User: The target is m7GpppX diphosphatase from Tulasnellaceae.

Target sequence: MAWSFSPSAEHDPDIKVSIIANATPLHIAKKTRQKQFLIRETPKIYRTIVLPYITAIPPERTQWVLNILSHKTEVEKIIFEDPSPADGFIVLPDFKWDCTTISQLYLVALVHASDIKSLRDLRKCHISLLKSIRREVARVSMEKWGVGQDSLRLFIHYQPSYYHLHVHAITLEMEGWKGMSVAHAHLLDDVISLLETESEGVFERMTLTYVITELHPLWDALRRAQNTL

Starting minibinder: LRIIQGIDLDGEIDDDPDEEGDENYTVFPVRGVNDRVRALRAETGLSFDDALIAVIREVVAEIIEENPEVIEGADEVLVYVQVLNRN

Here is the predicted structure of the unmutated complex.
Amino acid sequence: MAWSFSPSAEHDPDIKVSIIANATPLHIAKKTRQKQFLIRETPKIYRTIVLPYITAIPPERTQWVLNILSHKTEVEKIIFEDPSPADGFIVLPDFKWDCTTISQLYLVALVHASDIKSLRDLRKCHISLLKSIRREVARVSMEKWGVGQDSLRLFIHYQPSYYHLHVHAITLEMEGWKGMSVAHAHLLDDVISLLETESEGVFERMTLTYVITELHPLWDALRRAQNTL
Amino acid sequence: LRIIQGIDLDGEIDDDPDEEGDENYTVFPVRGVNDRVRALRAETGLSFDDALIAVIREVVAEIIEENPEVIEGADEVLVYVQVLNRN
């Protein structure tokens, strides 16, 4: 029996090179160190500042999500779909993952429903959707890459960068990434548990605490509101 | 054509976790960099960080030469390098 080696697939990369063609000033600014600020977003701050901001976002800002959900783009990357308009979702690799380095596995689940914009909109009726996401993401991750349920961190960001509900799934082998930190990520299991154990509307009533930078569109408004109570 | 290059030696600046889909964004994993750094240090006596930066610049040049379509037609390109493993 002859030995054969496939060493390139067995070794993690030493560096990751990201190339952004036609870079904007915002692209460049996001790659510099930025000052961070803690925001304690009460329900009143959400209703009076954040929700109007969400409502004013031009619809084209999330068109890329709708293109994926309608199979206009990235169809070849879809690894799971439940097509139900109310209770369905698509799972695909996140664009920042090379799809080959297993120790950096990164999937995203995009829900079909466009009326669930963030954690603030989750209700008890969404528990079955969230459980389906948890189950199916773990299943396809195991089937395609050998990364099982106990080796995946599933979470929802608050504040998200775009207001169409999505769930992140990242291997536990990935460490130190800001998006997985306290004040950014909410574990999916904890979200489900809160919906199950608390009365209706728990995420509508909570003060949500998170970190933003000076680059955040709401930085000035949130800082002012927080200081005046 | 302008190329702006940032190198994050310590992994202190993360990617935006919720970046919107960006068709102009291409990622290249690179292996074997630590071996090249050790070889360069043995040859030149450079510090680890200086050797790492020199090797990274070579690698970026190689990627662009081998994949010119990634930057074709662009006026301004950001090349951002994250060091994942320093040994």

Advisor: Every structure and binding effect here is predicted by computation, not measured.

User: What's the likely effect of I13V/N85S on the binder?

Advisor: Likely no real change. In a binder loop, the shorter V13 still meets target K31 but lets go of T32 and R33. S85 keeps the backbone hydrogen bond to target D14. The starting sequence remains the working design.

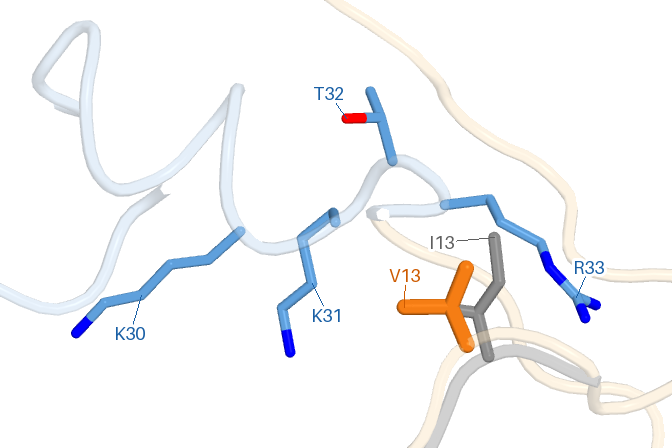
I13V near target K31, T32 and R33, with the old side chain gray, the new one orange and target residues blue. Each close-up shows one of several predicted models, with close polar atoms joined by dashes; some don't hold up in repeat predictions, and the text doesn't count them.

User: Judge the E19D/P29S variant: does binding drop?

Advisor: No, it is predicted to climb. D19 gives up a loop salt bridge to target K31, while S29, in the binder's second strand, stays against target P13 and hydrogen-bonds to D98. That bond, which proline cannot donate, may help, though neither mutation is tested alone. This becomes the working design.

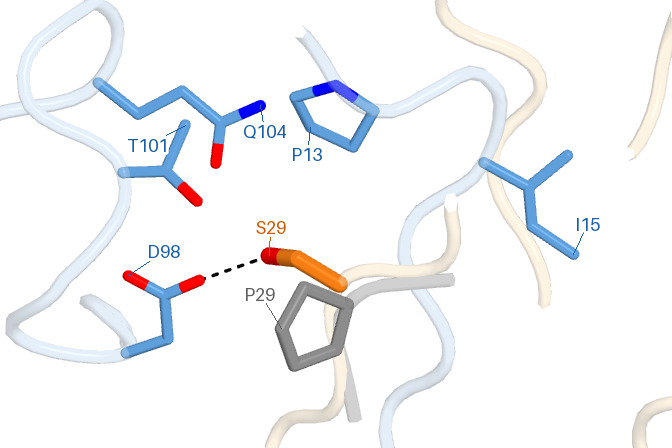
P29S near target P13 and D98.

User: I'm deciding whether to order R31M/L84M. Does it bind better or worse than the working design?

Advisor: Far worse, by prediction. Binder loop residue R31 hydrogen-bonds to target T101 and the H11 backbone, while L84 lies along target P13 to I15. Methionine cannot replace arginine's polar bonds, but the variant has no reliable pose, so the cause is uncertain.

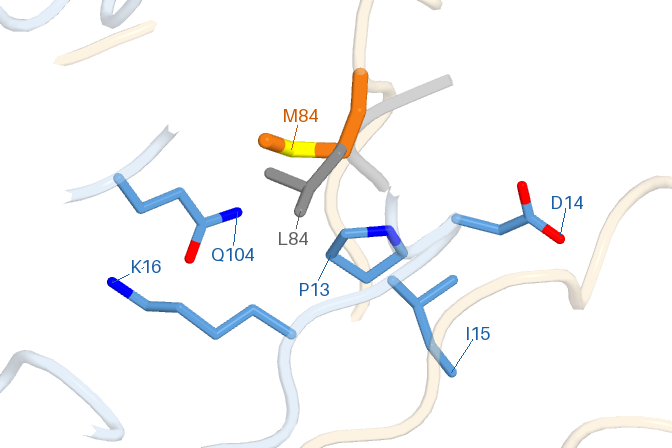
L84M laid onto the earlier pose, near target P13 to K16.

User: Is the interaction likely to be reinforced by Y80H/N85K?

Advisor: Yes, likely reinforced, and both are carried forward. H80, in the third strand, keeps tyrosine's backbone pairing with target S18 and contact with K31. K85 now also rests against target D14, where a positive charge may be welcome. Elsewhere, binder D14 and D19 gain salt bridges to target K16 and K30, though S29 loses its hydrogen bond.

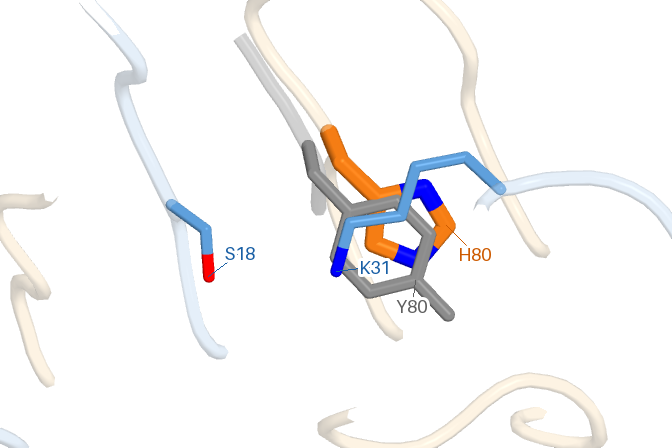
Y80H near target S18 and K31.

User: Determine whether binding rises after D16R/E20H.

Advisor: No, it falls sharply in the prediction. Loop residue R16 reaches target W64, F95 and E74, but H20 loses glutamate's hydrogen bonds to target H157, S161, H166 and H168, and the pose shifts. Stripping acids from this loop may suit the target's nearby histidines and lysines poorly.

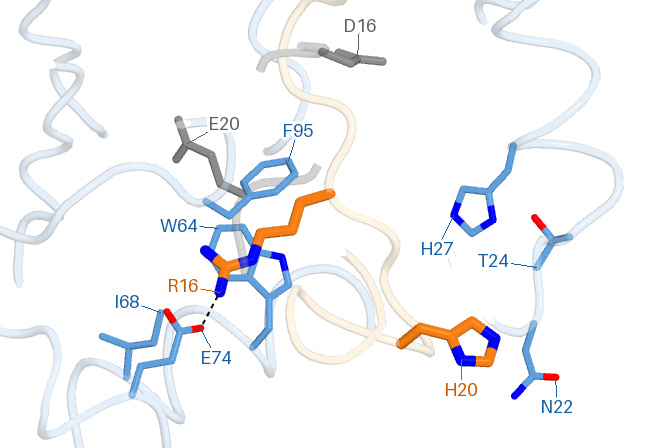
D16R/E20H with the old binder laid onto the new pose, near target H27, W64, E74 and F95.

User: I'm tempted to drop F28P/V77L from the panel. Would I miss a better binder?

Advisor: No, drop it; predicted binding declines. Binder F28 pairs its backbone with target V17. Proline lacks the amide hydrogen and loses that pairing, which probably outweighs L77's closer fit against target I19 and A21.

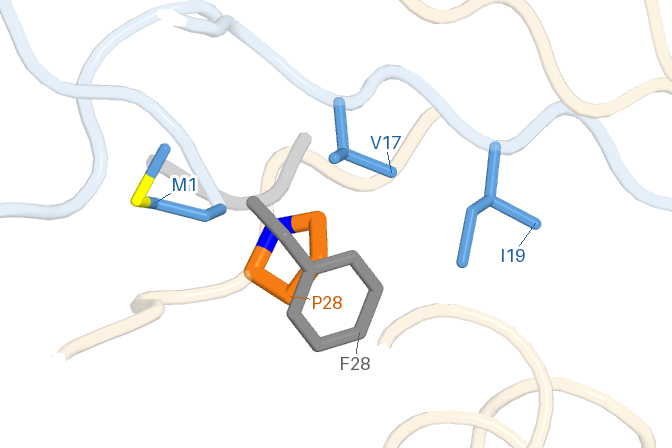
F28P near target V17 and I19.

User: What's the likely effect of E12S/E76M?

Advisor: Likely little change, so the working design stands. S12 loses a loop salt bridge to target R33. M76, in the third strand, keeps the backbone bonds to target N22 and A23 and adds contact with A23. The effects may be small or may cancel.

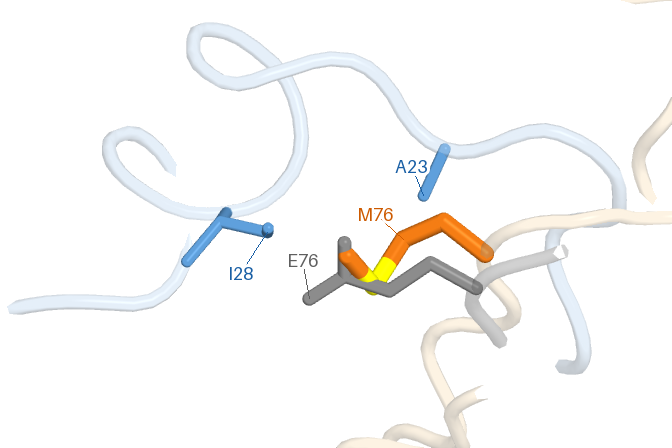
E76M near target A23 and I28.

User: Judge D15Q/E20T/R31T/N34K: does binding drop?

Advisor: Yes, a steep drop is predicted. Q15 loses the salt bridge to target K16, T20 loses the bonds to the histidines and S161, and T31 no longer reaches H11 or T101. K34, in the first helix, loses a side-chain hydrogen bond to target D14. These polar losses may well add up.

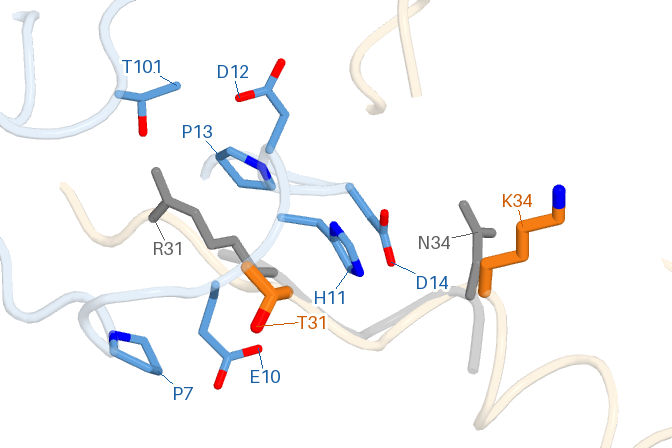
R31T and N34K near target H11, P13, D14 and T101.

User: Should I order P17H/E23M? Is it better or worse?

Advisor: Worse; modelled binding drops. In the binder's acidic loop, H17 trades a backbone bond to target S161 for bonds to D94 and Y106, and M23 loses glutamate's contact with target W64. Binder D15 also loses its salt bridge, so removing the rigid proline may rearrange the loop.

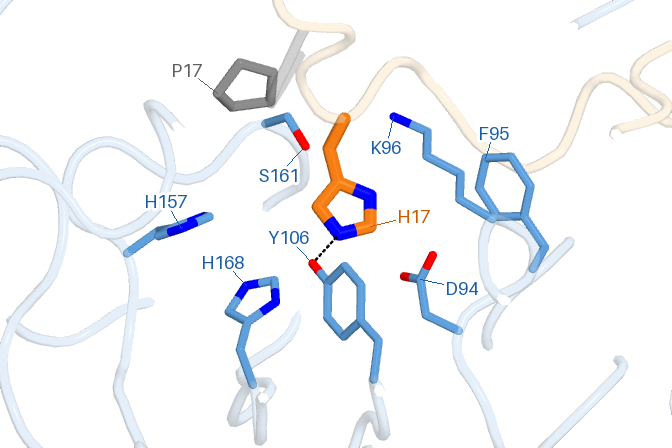
P17H near target D94, Y106 and S161.

User: Is the interaction likely to be reinforced by G21R/V59T?

Advisor: Yes, likely reinforced, giving a new working design. Loop residue G21 only grazes target W64 and F95. Arginine lies against both, forms a salt bridge with E74 and hydrogen-bonds to the P93 backbone. Its long chain and charged tip suit this aromatic and acidic patch. It is the likelier contributor, since helix position 59 hardly meets the target either way.

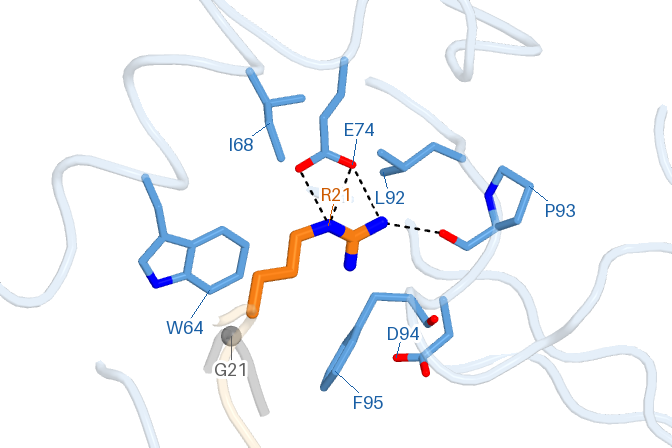
G21R near target W64, E74, P93 and F95.

User: Determine whether binding rises after R21A/N34E.

Advisor: No, it is computed to fall. A21 still touches target W64 and F95 but loses E74 and P93. E34 puts a negative charge beside target D14, which probably repels it. Either could be responsible.

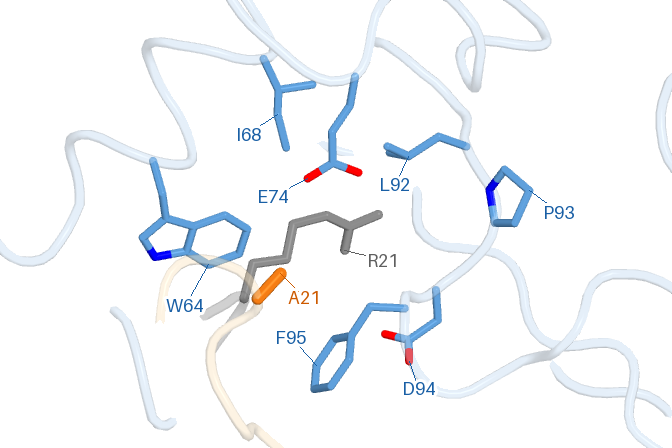
R21A near target W64, E74, P93 and F95.

User: Would dropping D16R/E20L/V30A/E76V mean missing a better binder?

Advisor: No, predicted binding declines severely. R16 leaves target K30 for the patch around W64, L20 loses glutamate's salt bridge to target R61, and the pose shifts. A30 and V76 keep their strands' backbone bonds, so suspicion again falls on the lost loop acids.

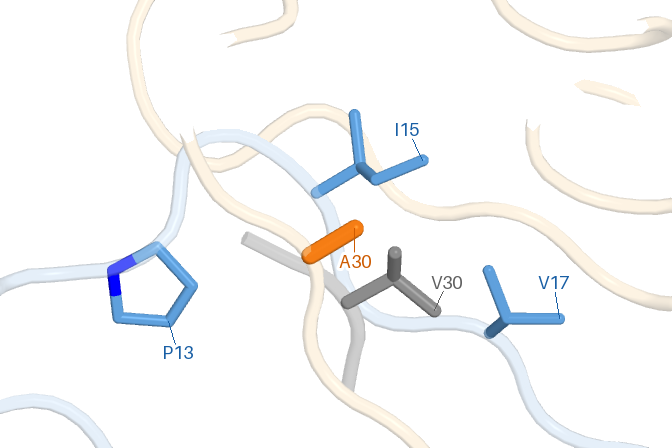
V30A near target P13, I15 and V17.

User: What's the likely effect of Y25F/D75N/E76A/K85Y?

Advisor: Likely a large loss. F25, in the second strand, lacks the hydroxyl that bonds to target K31, and Y85 loses its hold on target D14. N75 and A76 keep their backbone bonds. The pose shifts too, making the blame hard to place.

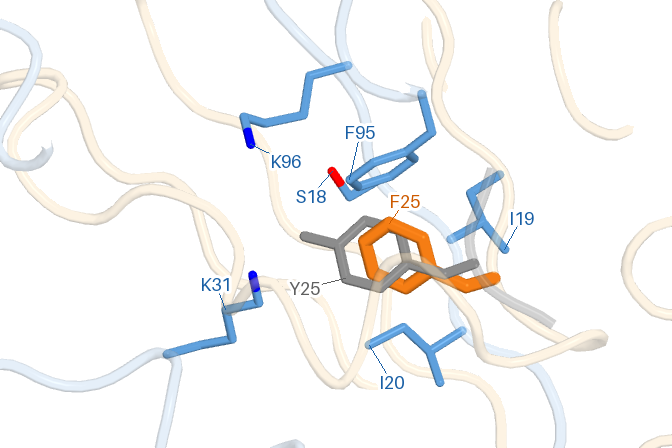
Y25F near target S18, I20, K31 and F95.

User: Judge E12D/V27A/F28N/I63S: does binding drop?

Advisor: Yes, it is expected to drop. D12 loses the salt bridge to target R33, and A27 withdraws from K16 and K96. N28 keeps its backbone pairing but no longer covers target I19, while helix residue S63 leaves V17. Smaller, more polar side chains probably shield this hydrophobic strand poorly.

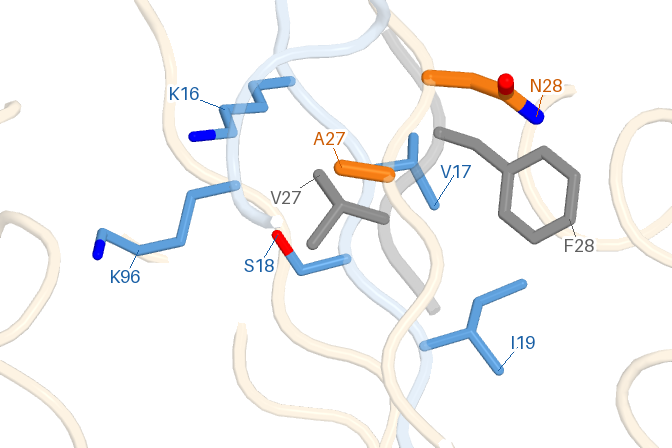
F28N and V27A near target K16, V17, I19 and K96.

User: If I order R21L/A74R, do I get better or worse binding?

Advisor: Much worse, as modelled. L21 keeps target F95 but loses W64, E74 and P93. Loop residue R74 touches target A21 just as alanine does, so the contacts cannot tell whether its bulk adds to the cost.

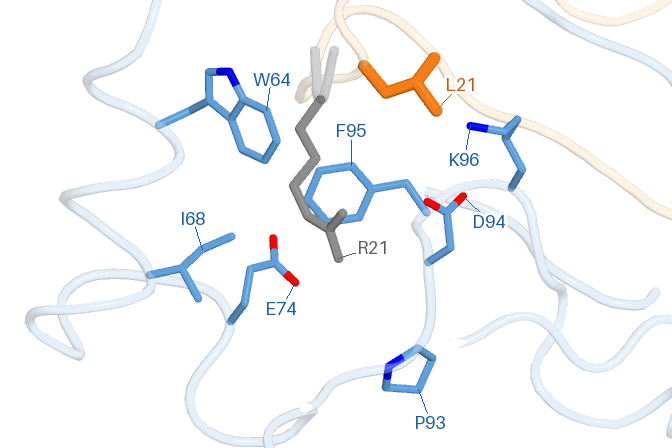
R21L near target W64, E74, P93 and F95.

User: Is the interaction likely to be reinforced by I13G/R21F?

Advisor: No, likely left as is, and the working design stays. G13 releases target K31 to R33. F21 loses the bonds to E74 and P93 but lies against W64 and F95. An aromatic ring may stand in for arginine here, or new contacts from the neighbouring acids may compensate.

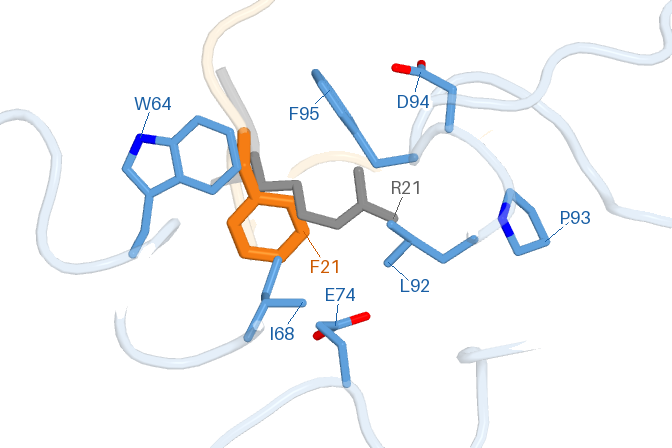
R21F near target W64, E74 and F95.

User: Determine whether binding rises after Y25E/R31K/E76N/Q82K.

Advisor: Yes, it is predicted to rise, and all four are kept. E25 gives up target F95 and K96 but hydrogen-bonds to S18 and forms a salt bridge with target K31. N76 bonds to the target's N22 and A23 backbone and adds contact with N22. Binder K31 stays against target H11 and P13 without arginine's polar bonds, and K82 keeps only its backbone pairing with target K16. E25's charge match is a plausible source of the gain, but is not isolated.

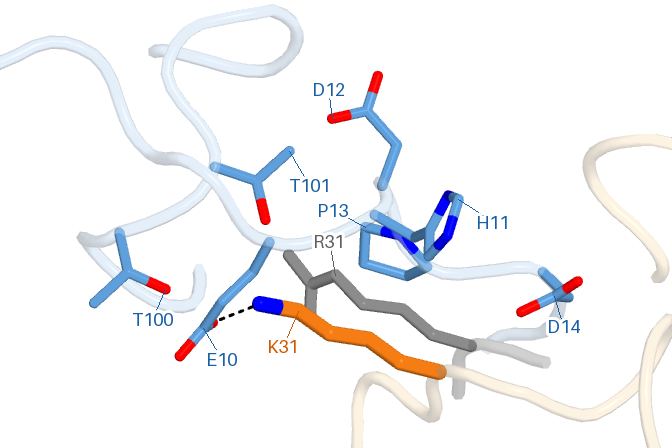
R31K near target H11, P13 and T101.

User: Which design is best overall, and what does this target want?

Advisor: That last variant, predicted to bind far better than the start, with a confidently modelled interface.

Final sequence: LRIIQGIDLDGEIDDDPDDERDENETVFSVKGVNDRVRALRAETGLSFDDALIAVIRETVAEIIEENPEVIEGADNVLVHVKVLKRN

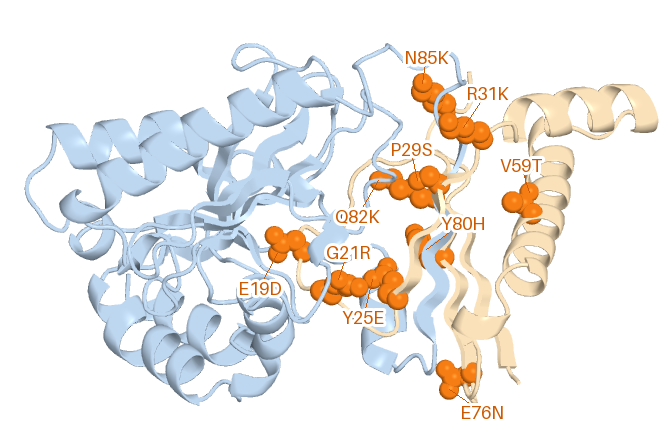
The final complex, with the target pale blue, the binder pale orange and side chains that differ from the start as orange spheres.

The predictions favor backbone pairing along target D14 to A23, through binder positions 24 to 30 and 76 to 84. Hydrophobic F28, V30, I63 and V81 cover target I15, V17 and I19, while neutral, polar N34 suits target D14.

They also favor an acidic binder loop, with D18 at target K30, D19 at S161, H166 and H168, and E20 at R61. Binder position 21 does best with arginine, or possibly phenylalanine, against target W64 and F95. Glutamate at 25 matches target K31, and a long basic residue appears to suit binder position 31.

Avoid proline or a small polar residue at binder position 28, an acid at 34, and replacing the acids at 15, 16 and 20. Since every variant combines mutations, each of these preferences remains an inference.